Client: The target is a small secreted protein from Dothideomycetes: MHLSISAFAVLSLSSLITAQTCDTSNNTLYLTAPALVTTPQNTSTIQCWRLRNPFLISTTAGITGSRALNLGNVTDLSYVVQPPRFEGGLHNAPVPQIVQLLAGLAHITLPQDPSRELWLYGGKGGLLFAADLTGEGHVTTYPSDQETVTITAPFEGGVIPEYEVINEGPCTGRQTFV

The starting minibinder is: ESAIAKLSDAQRRNLLEVFRQRFRERREWAGDDGDVDDDDFIAFLRNYFGDEDLAELEAFMAQLNRQ

This is the structural model for those sequences.
Amino acid sequence: MHLSISAFAVLSLSSLITAQTCDTSNNTLYLTAPALVTTPQNTSTIQCWRLRNPFLISTTAGITGSRALNLGNVTDLSYVVQPPRFEGGLHNAPVPQIVQLLAGLAHITLPQDPSRELWLYGGKGGLLFAADLTGEGHVTTYPSDQETVTITAPFEGGVIPEYEVINEGPCTGRQTFV
Amino acid sequence: ESAIAKLSDAQRRNLLEVFRQRFRERREWAGDDGDVDDDDFIAFLRNYFGDEDLAELEAFMAQLNRQ
Repeated sequence: MHLSISAFAVLSLSSLITAQTCDTSNNTLYLTAPALVTTPQNTSTIQCWRLRNPFLISTTAGITGSRALNLGNVTDLSYVVQPPRFEGGLHNAPVPQIVQLLAGLAHITLPQDPSRELWLYGGKGGLLFAADLTGEGHVTTYPSDQETVTITAPFEGGVIPEYEVINEGPCTGRQTFV
Repeated sequence: ESAIAKLSDAQRRNLLEVFRQRFRERREWAGDDGDVDDDDFIAFLRNYFGDEDLAELEAFMAQLNRQ
């Protein structure tokens, strides 16, 4: 249902108005997460992505007033359980997809330079955008003495949300959702 | 046989730093600025690592403290 014009009028009475002006103020929040991409040299690299759309205050029942960001449509969701110490080997992302670790530990390395690495762990540190569809690929190991549990969510039609690369390598410093 | 022991020193330092950053963020979110020692951080790591891996990380942390 389209929001009535009166809902916009209600929002004009609060600090939410400032969040809707696309201001670069410290109060606007963006999602950052690591990503795997294929370089022009047909190798995999790690980047830190910042999605261009900011978090908005949700009007959806059950989460009204919470910060939410629509990441687009997904398909073919999978729930994956890896045993302790599982070796995932060298591979590419099969499609552009969201990867979210729920538990455990993943270690991603790049074959050309093993010092280039990414650690993912269950929870907030487990979000990855995997998009290195071609080329040399990356190596994933799951070196924990615990099971690693992952949801994978391919983007429908391969449509990745708009992003900017804020640095090469893993995301550093304070992440949006600690 | 912990896979953590097979990592390079640089990889183990980076692994610890990833979790130290997470630990700092959790404390800031909770408004907790009391004293912190390695025992508090080790208790935090227990949410993510089992006994074998945690013992290896503790040994590595002790090694770094002696340098």

Consultant: All structures and binding outcomes here are computed predictions, not measurements.

Client: Would you expect the binder changes E1F, N14Q and L15H to destabilise the complex?

Consultant: Yes, it is likely to be far less stable. In the starting binder, Asn14 hydrogen-bonds to target Glu117, Leu15 rests against target Leu105 and Trp119, and Glu1 only grazes target Arg85. The new design has no reliable placement. A polar histidine may suit that greasy patch poorly, but the three changes cannot be separated.

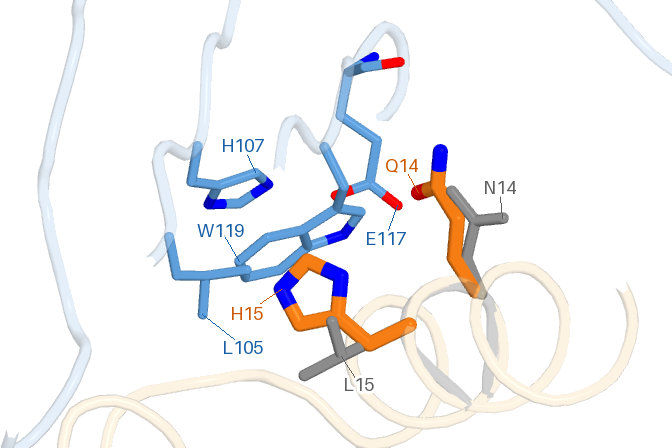
L15H and N14Q overlaid on the starting pose, with old side chains gray, new ones orange, and target Leu105, His107, Glu117 and Trp119 blue. Each close-up shows one of several predicted models, with close polar atoms joined by dashes; a bond that most other predictions lack is treated as absent in the text.

Client: With V18D, F19M and Q21A, is predicted binding tighter or looser than at the start?

Consultant: Looser, by prediction, so the starting design stays. Binder Val18 and Phe19 together cover target Leu105, Trp119 and Tyr121, while binder Gln21 is peripheral. The new contacts are uncertain, though burying a charged aspartate against aromatic rings is plausibly costly.

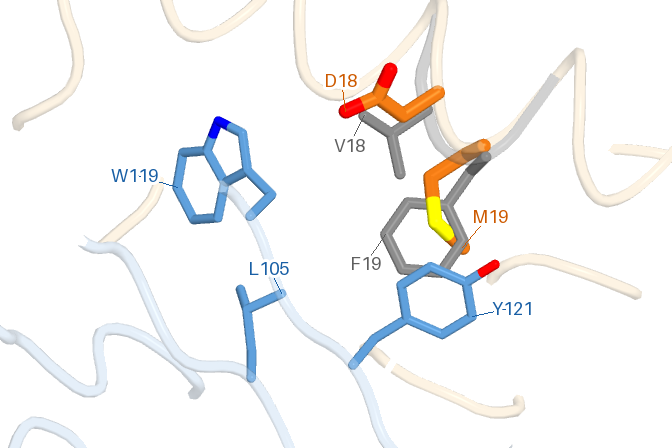
V18D and F19M overlaid on the earlier pose, beside target Leu105, Trp119 and Tyr121.

Client: Where does a design with Q11N, L15I and F49M land relative to the start?

Consultant: Far below it in predicted binding. Originally, binder Gln11 lies against target His107 and Glu117, and binder Leu15 and Phe49 both meet target Leu105. No dependable pose emerges afterwards. These conservative changes still alter reach and shape, which may spoil the fit.

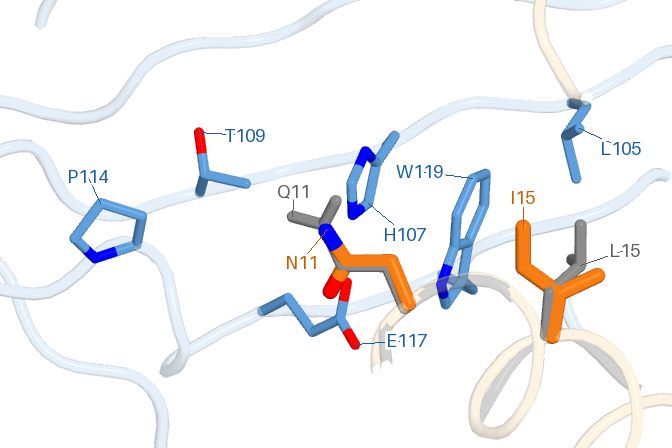
Q11N and L15I overlaid on the earlier pose, near target Leu105, His107, Glu117 and Trp119.

Client: Is a design with A3Y, L15F and R66A worth synthesizing for tighter binding, going by the predictions?

Consultant: Likely yes: it is predicted to bind far better and becomes the best design so far. Binder Ala3 reaches only target Pro143, whereas Tyr3 lies against target His107, Trp119, Thr141 and Pro143 and hydrogen-bonds to His107. Binder Phe15 keeps target Trp119 but gives up Leu105, and binder position 66 makes no lasting contact either way. Elsewhere, binder Gln11 gains a hydrogen bond to the backbone of target Pro114. The tyrosine seems to fill a site alanine leaves empty, although the gain belongs to the changes together.

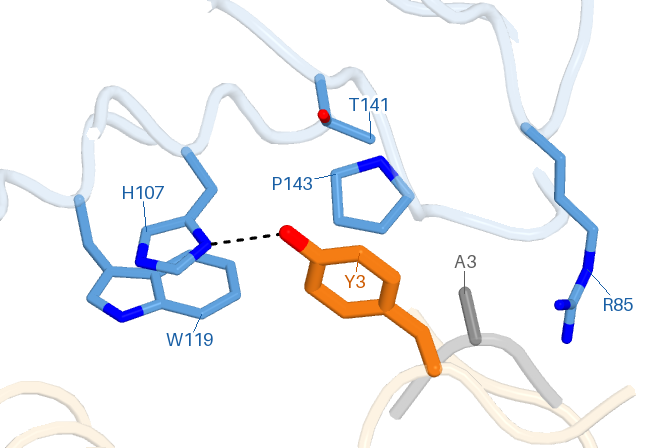
A3Y among target Arg85, His107, Trp119, Thr141 and Pro143.

Client: With F19M, R22Q and L64I added to that design, would predicted binding be weaker or stronger?

Consultant: It is predicted to be stronger, so all three carry forward. Binder Phe19 touches target Leu105, Trp119 and Tyr121, while Met19 keeps only Leu105. However, binder Phe15 now reaches target Leu105, and binder Val18 reaches target Tyr121, so the flexible methionine may let its neighbours settle. Binder Gln22 stays against target Tyr121, losing arginine's hydrogen bond to the backbone of target Gly122. Binder position 64 remains off the interface.

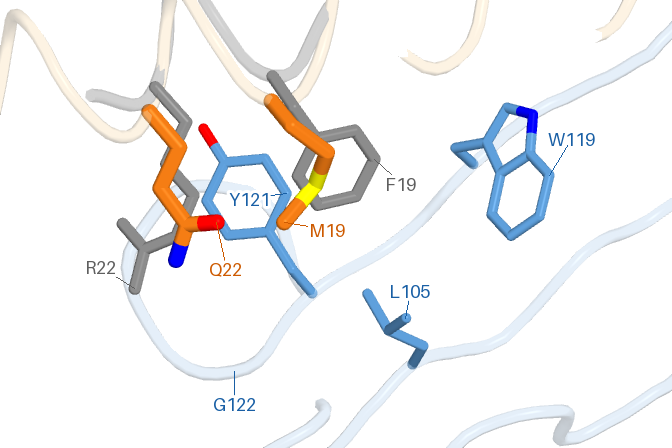
F19M and R22Q beside target Leu105, Trp119, Tyr121 and Gly122.

Client: Are L7F, E25P and E28L predicted to strengthen or weaken binding?

Consultant: They are predicted to weaken it greatly, so they are dropped. Binder Leu7 and Glu25 only brush the target, but Glu28 forms a salt bridge with target Arg174, which leucine cannot make. Proline may also disrupt the binder's first helix. Without a trustworthy pose, both explanations are inferences.

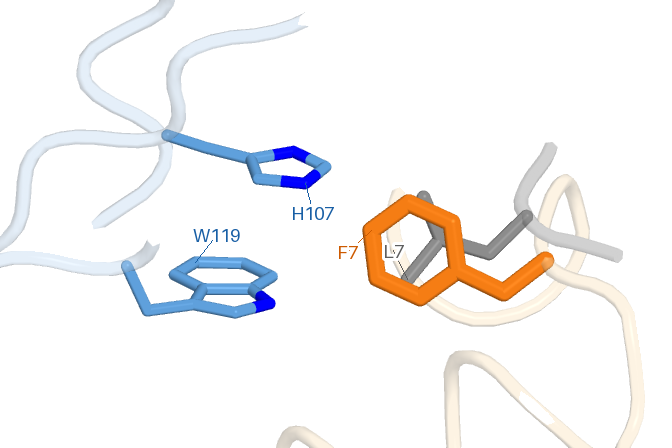
L7F beside target His107 and Trp119.

Client: Would you expect F15Y, F49Y and D53N to destabilise the complex?

Consultant: Yes, it is likely less stable than with the best design so far. Binder Tyr15 keeps target Trp119 but loses Leu105. Binder Tyr49 retains target Leu105 and adds Gly104 and a backbone hydrogen bond with Asp145, yet neighbouring binder Tyr48 loses its hold on target Gly104, Leu105 and Ser144. Binder Asn53 removes a negative charge near target Asp145, apparently too little compensation.

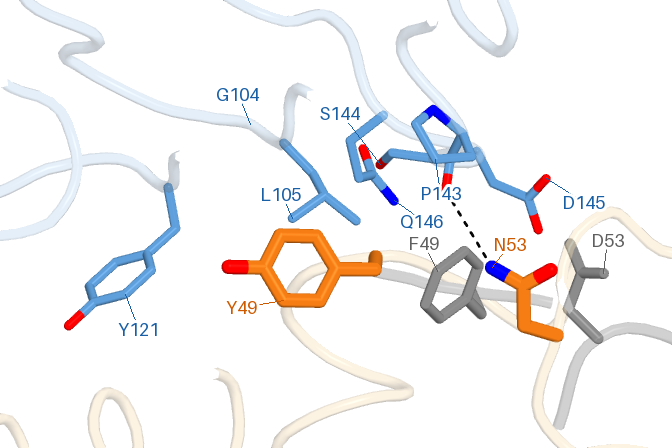
F49Y and D53N near target Gly104, Leu105, Pro143, Ser144 and Asp145.

Client: Are N14D, F15R and Y48H expected to give tighter or looser binding than the best design so far?

Consultant: Much looser, in the prediction, and the binder shifts position. Binder Asp14 loses asparagine's hydrogen bond to target Glu117, perhaps because both are now negative. Binder Arg15 leaves target Leu105 and Trp119 for His107, suggesting that the hydrophobic patch disfavours charge. Binder His48 preserves most of tyrosine's contacts.

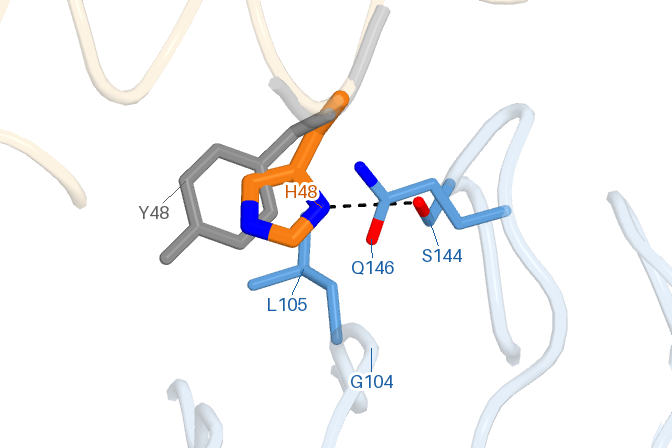
Y48H beside target Gly104, Leu105, Ser144 and Gln146.

Client: Where do Q22E, E28R and Y48F land relative to the best design so far?

Consultant: About on par in predicted binding, and they are not kept. Binder Glu22 adds a hydrogen bond to target Tyr121, while binder Arg28 loses the salt bridge to target Arg174. Binder Phe48 retains tyrosine's packing and backbone hydrogen bonds and also reaches target Tyr121, so the hydroxyl looks dispensable. Gains and losses may cancel.

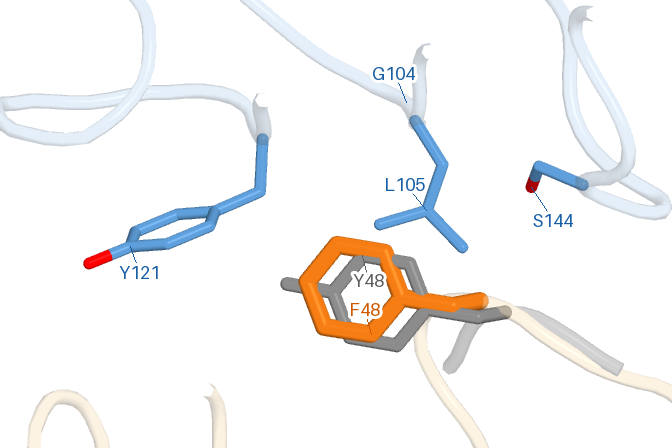
Y48F beside target Gly104, Leu105, Tyr121 and Ser144.

Client: Is a design with E1D, Y3F, K6N and F15Y worth making for tighter predicted binding?

Consultant: No, it is expected to bind far worse. Binder Phe3 occupies tyrosine's site but lacks the hydroxyl to hydrogen-bond with target His107. Binder Tyr15 keeps both target Leu105 and Trp119 this time, although binder Met19 loses Leu105. Binder Asp1 gains a backbone hydrogen bond to target Arg85, and binder Asn6 loses only a glancing contact. The missing hydroxyl is a reasonable suspect, but it is not isolated.

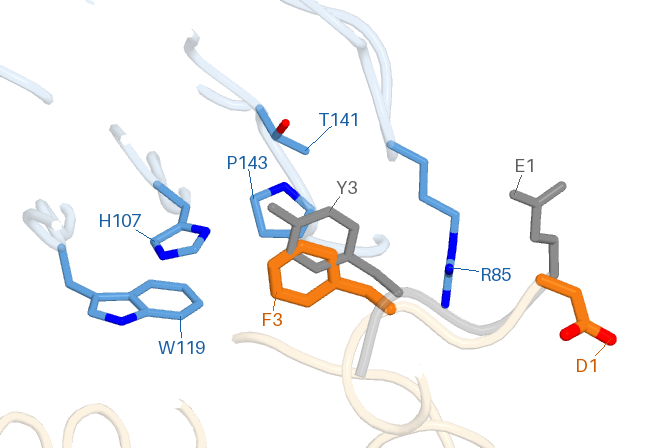
Y3F and E1D among target Arg85, His107, Trp119, Thr141 and Pro143.

Client: Would E1I, K6T, L7E and F49N make modelled binding weaker or stronger?

Consultant: Far weaker, the prediction says. Binder Glu1, Lys6 and Leu7 hardly touch the target, whereas Phe49 sits against target Leu105. A small polar asparagine would probably cover that leucine poorly, though the new design cannot be placed with confidence.

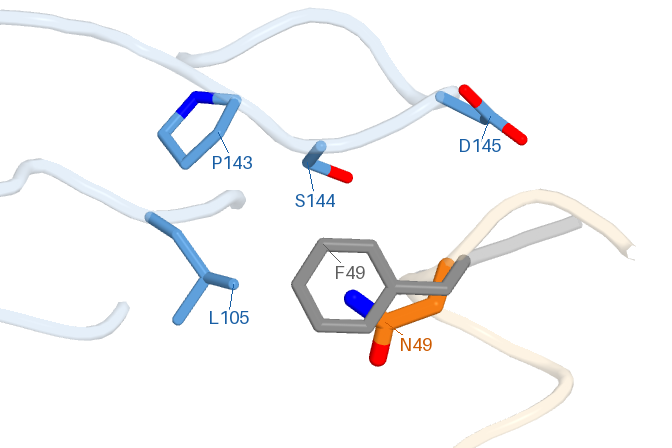
F49N overlaid on the earlier pose, near target Leu105, Pro143, Ser144 and Asp145.

Client: Are Y3E, N14Y and F15L predicted to strengthen or weaken binding?

Consultant: They are predicted to weaken it sharply. They replace the binder's Tyr3 and Asn14, which hydrogen-bond to target His107 and Glu117 respectively, and its Phe15, which covers target Leu105 and Trp119. The resulting pose is unresolved, but losing two well-seated rings could explain the drop.

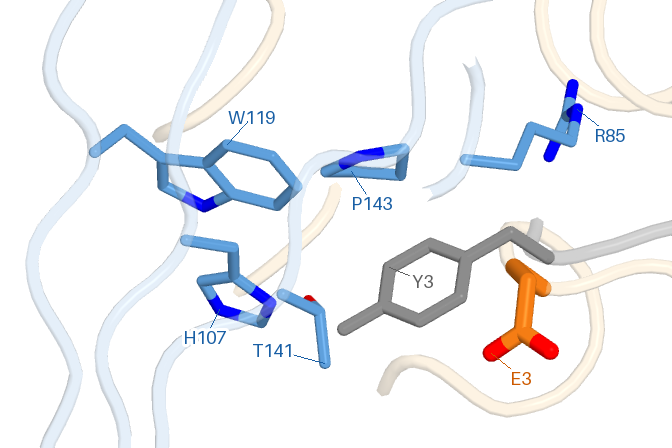
Y3E among target Arg85, His107, Trp119, Thr141 and Pro143.

Client: Would you expect L7Y, F15L and E25M to destabilise the complex?

Consultant: Yes, it is likely destabilised severely. Binder Leu7 skims target His107 and Trp119, and binder Glu25 skims target Tyr121. Tyrosine at binder position 7 might crowd the site, and Leu15 offers target Trp119 less surface than phenylalanine does. No reliable pose is available to settle the cause.

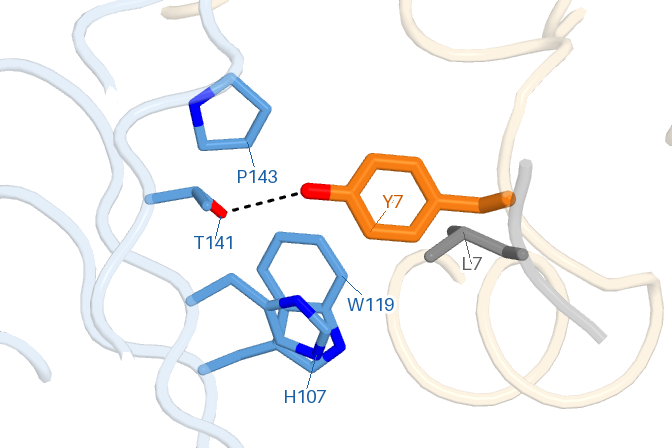
L7Y near target His107, Trp119, Thr141 and Pro143.

Client: With E1Q, Y3F, Q11M and E25D, is predicted binding tighter or looser than for the best design so far?

Consultant: Far looser, as modelled. Binder Phe3 again keeps the packing without the hydrogen bond to target His107. Binder Met11 touches target Ser115 and Glu117 but loses glutamine's hydrogen bond to the backbone of target Pro114. Binder Gln1 makes no lasting contact, and binder Asp25 gains a salt bridge with target Arg174. That bridge apparently cannot make up for the lost hydrogen bonds.

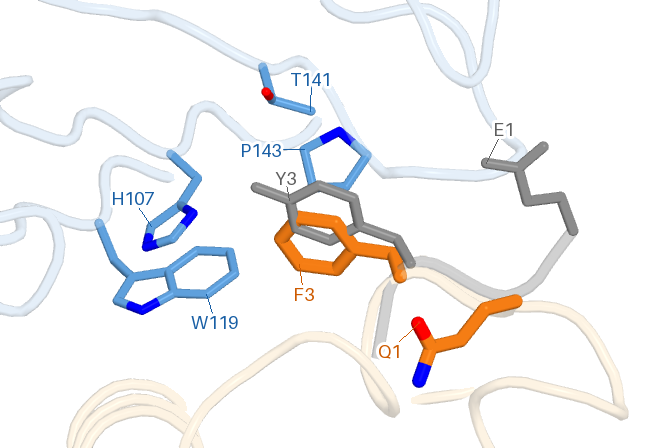
Y3F and E1Q with target His107, Trp119, Thr141 and Pro143.

Client: Where do I4M, F23L, F41L and Q63K land relative to the best design so far?

Consultant: Above it in predicted binding, so all four are kept. Binder Met4 just brushes target Trp119, where Ile4 has no steady contact. Binder positions 23, 41 and 63, one in each helix, stay off the interface. The contacts do not explain this gain; altered packing within the binder is one possibility.

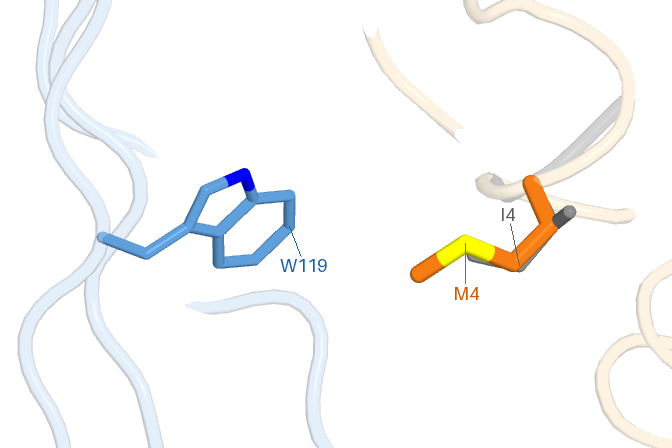
I4M beside target Trp119.

Client: Is adding F15N, E28D, Y48F and F49I worthwhile for tighter predicted binding?

Consultant: No, predicted binding is far worse. Binder Asn15 keeps target Trp119 but loses Leu105. Binder Phe48 holds its backbone hydrogen bonds but moves from target Gly104 and Leu105 to Tyr121. Binder Ile49 only grazes target Leu105 and Pro143, which phenylalanine covers, and binder Met19 also leaves Leu105. Binder Asp28 preserves the salt bridge to target Arg174, so uncovering target Leu105 looks the likelier cause.

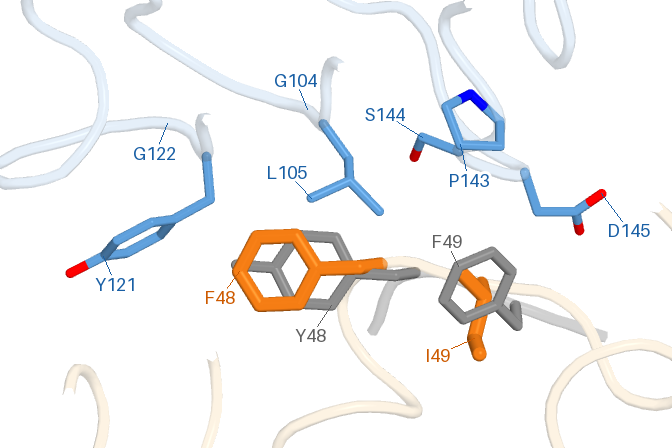
Y48F and F49I near target Gly104, Leu105, Tyr121, Pro143 and Asp145.

Client: Which design is best overall?

Consultant: The one combining A3Y, L15F and R66A, then F19M, R22Q and L64I, then I4M, F23L, F41L and Q63K. It is predicted to bind far better than the start, with a confidently modelled interface. Its sequence is: ESYMAKLSDAQRRNFLEVMRQQLRERREWAGDDGDVDDDDLIAFLRNYFGDEDLAELEAFMAKINAQ

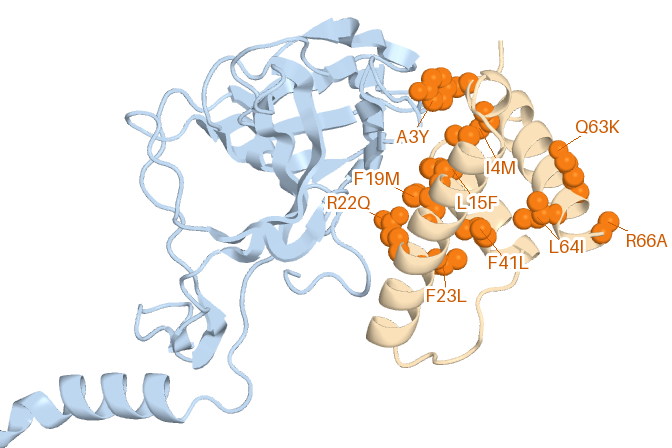
The final complex, with the target pale blue, the binder pale orange and side chains that differ from the start as orange spheres.

Client: What does this target want from a binder?

Consultant: The predictions favor hydrophobic cover over target Leu105, Trp119 and Tyr121, edged with hydrogen bonds. Since the changes come in groups, each position's preference is an inference.

On the binder, they favor tyrosine at position 3, its ring against target Trp119, Thr141 and Pro143 and its hydroxyl bonding to His107. In the first helix, binder Phe15, Val18 and Met19 supply the nonpolar face, with Gln22 alongside, while binder Gln11 and Asn14 offer amides to the target's Pro114 backbone and Glu117. In the binder's loop, an aromatic residue at 48 and phenylalanine at 49 cover target Leu105, and the backbone bonds to target Ser144 and Asp145. An acid at binder position 28 pairs with target Arg174, although one design holds level without it.

The predictions disfavor designs that remove the hydroxyl at binder position 3, put polar or charged residues at 15, 18 or 49, place a bulky ring at 7, or introduce proline into the first helix.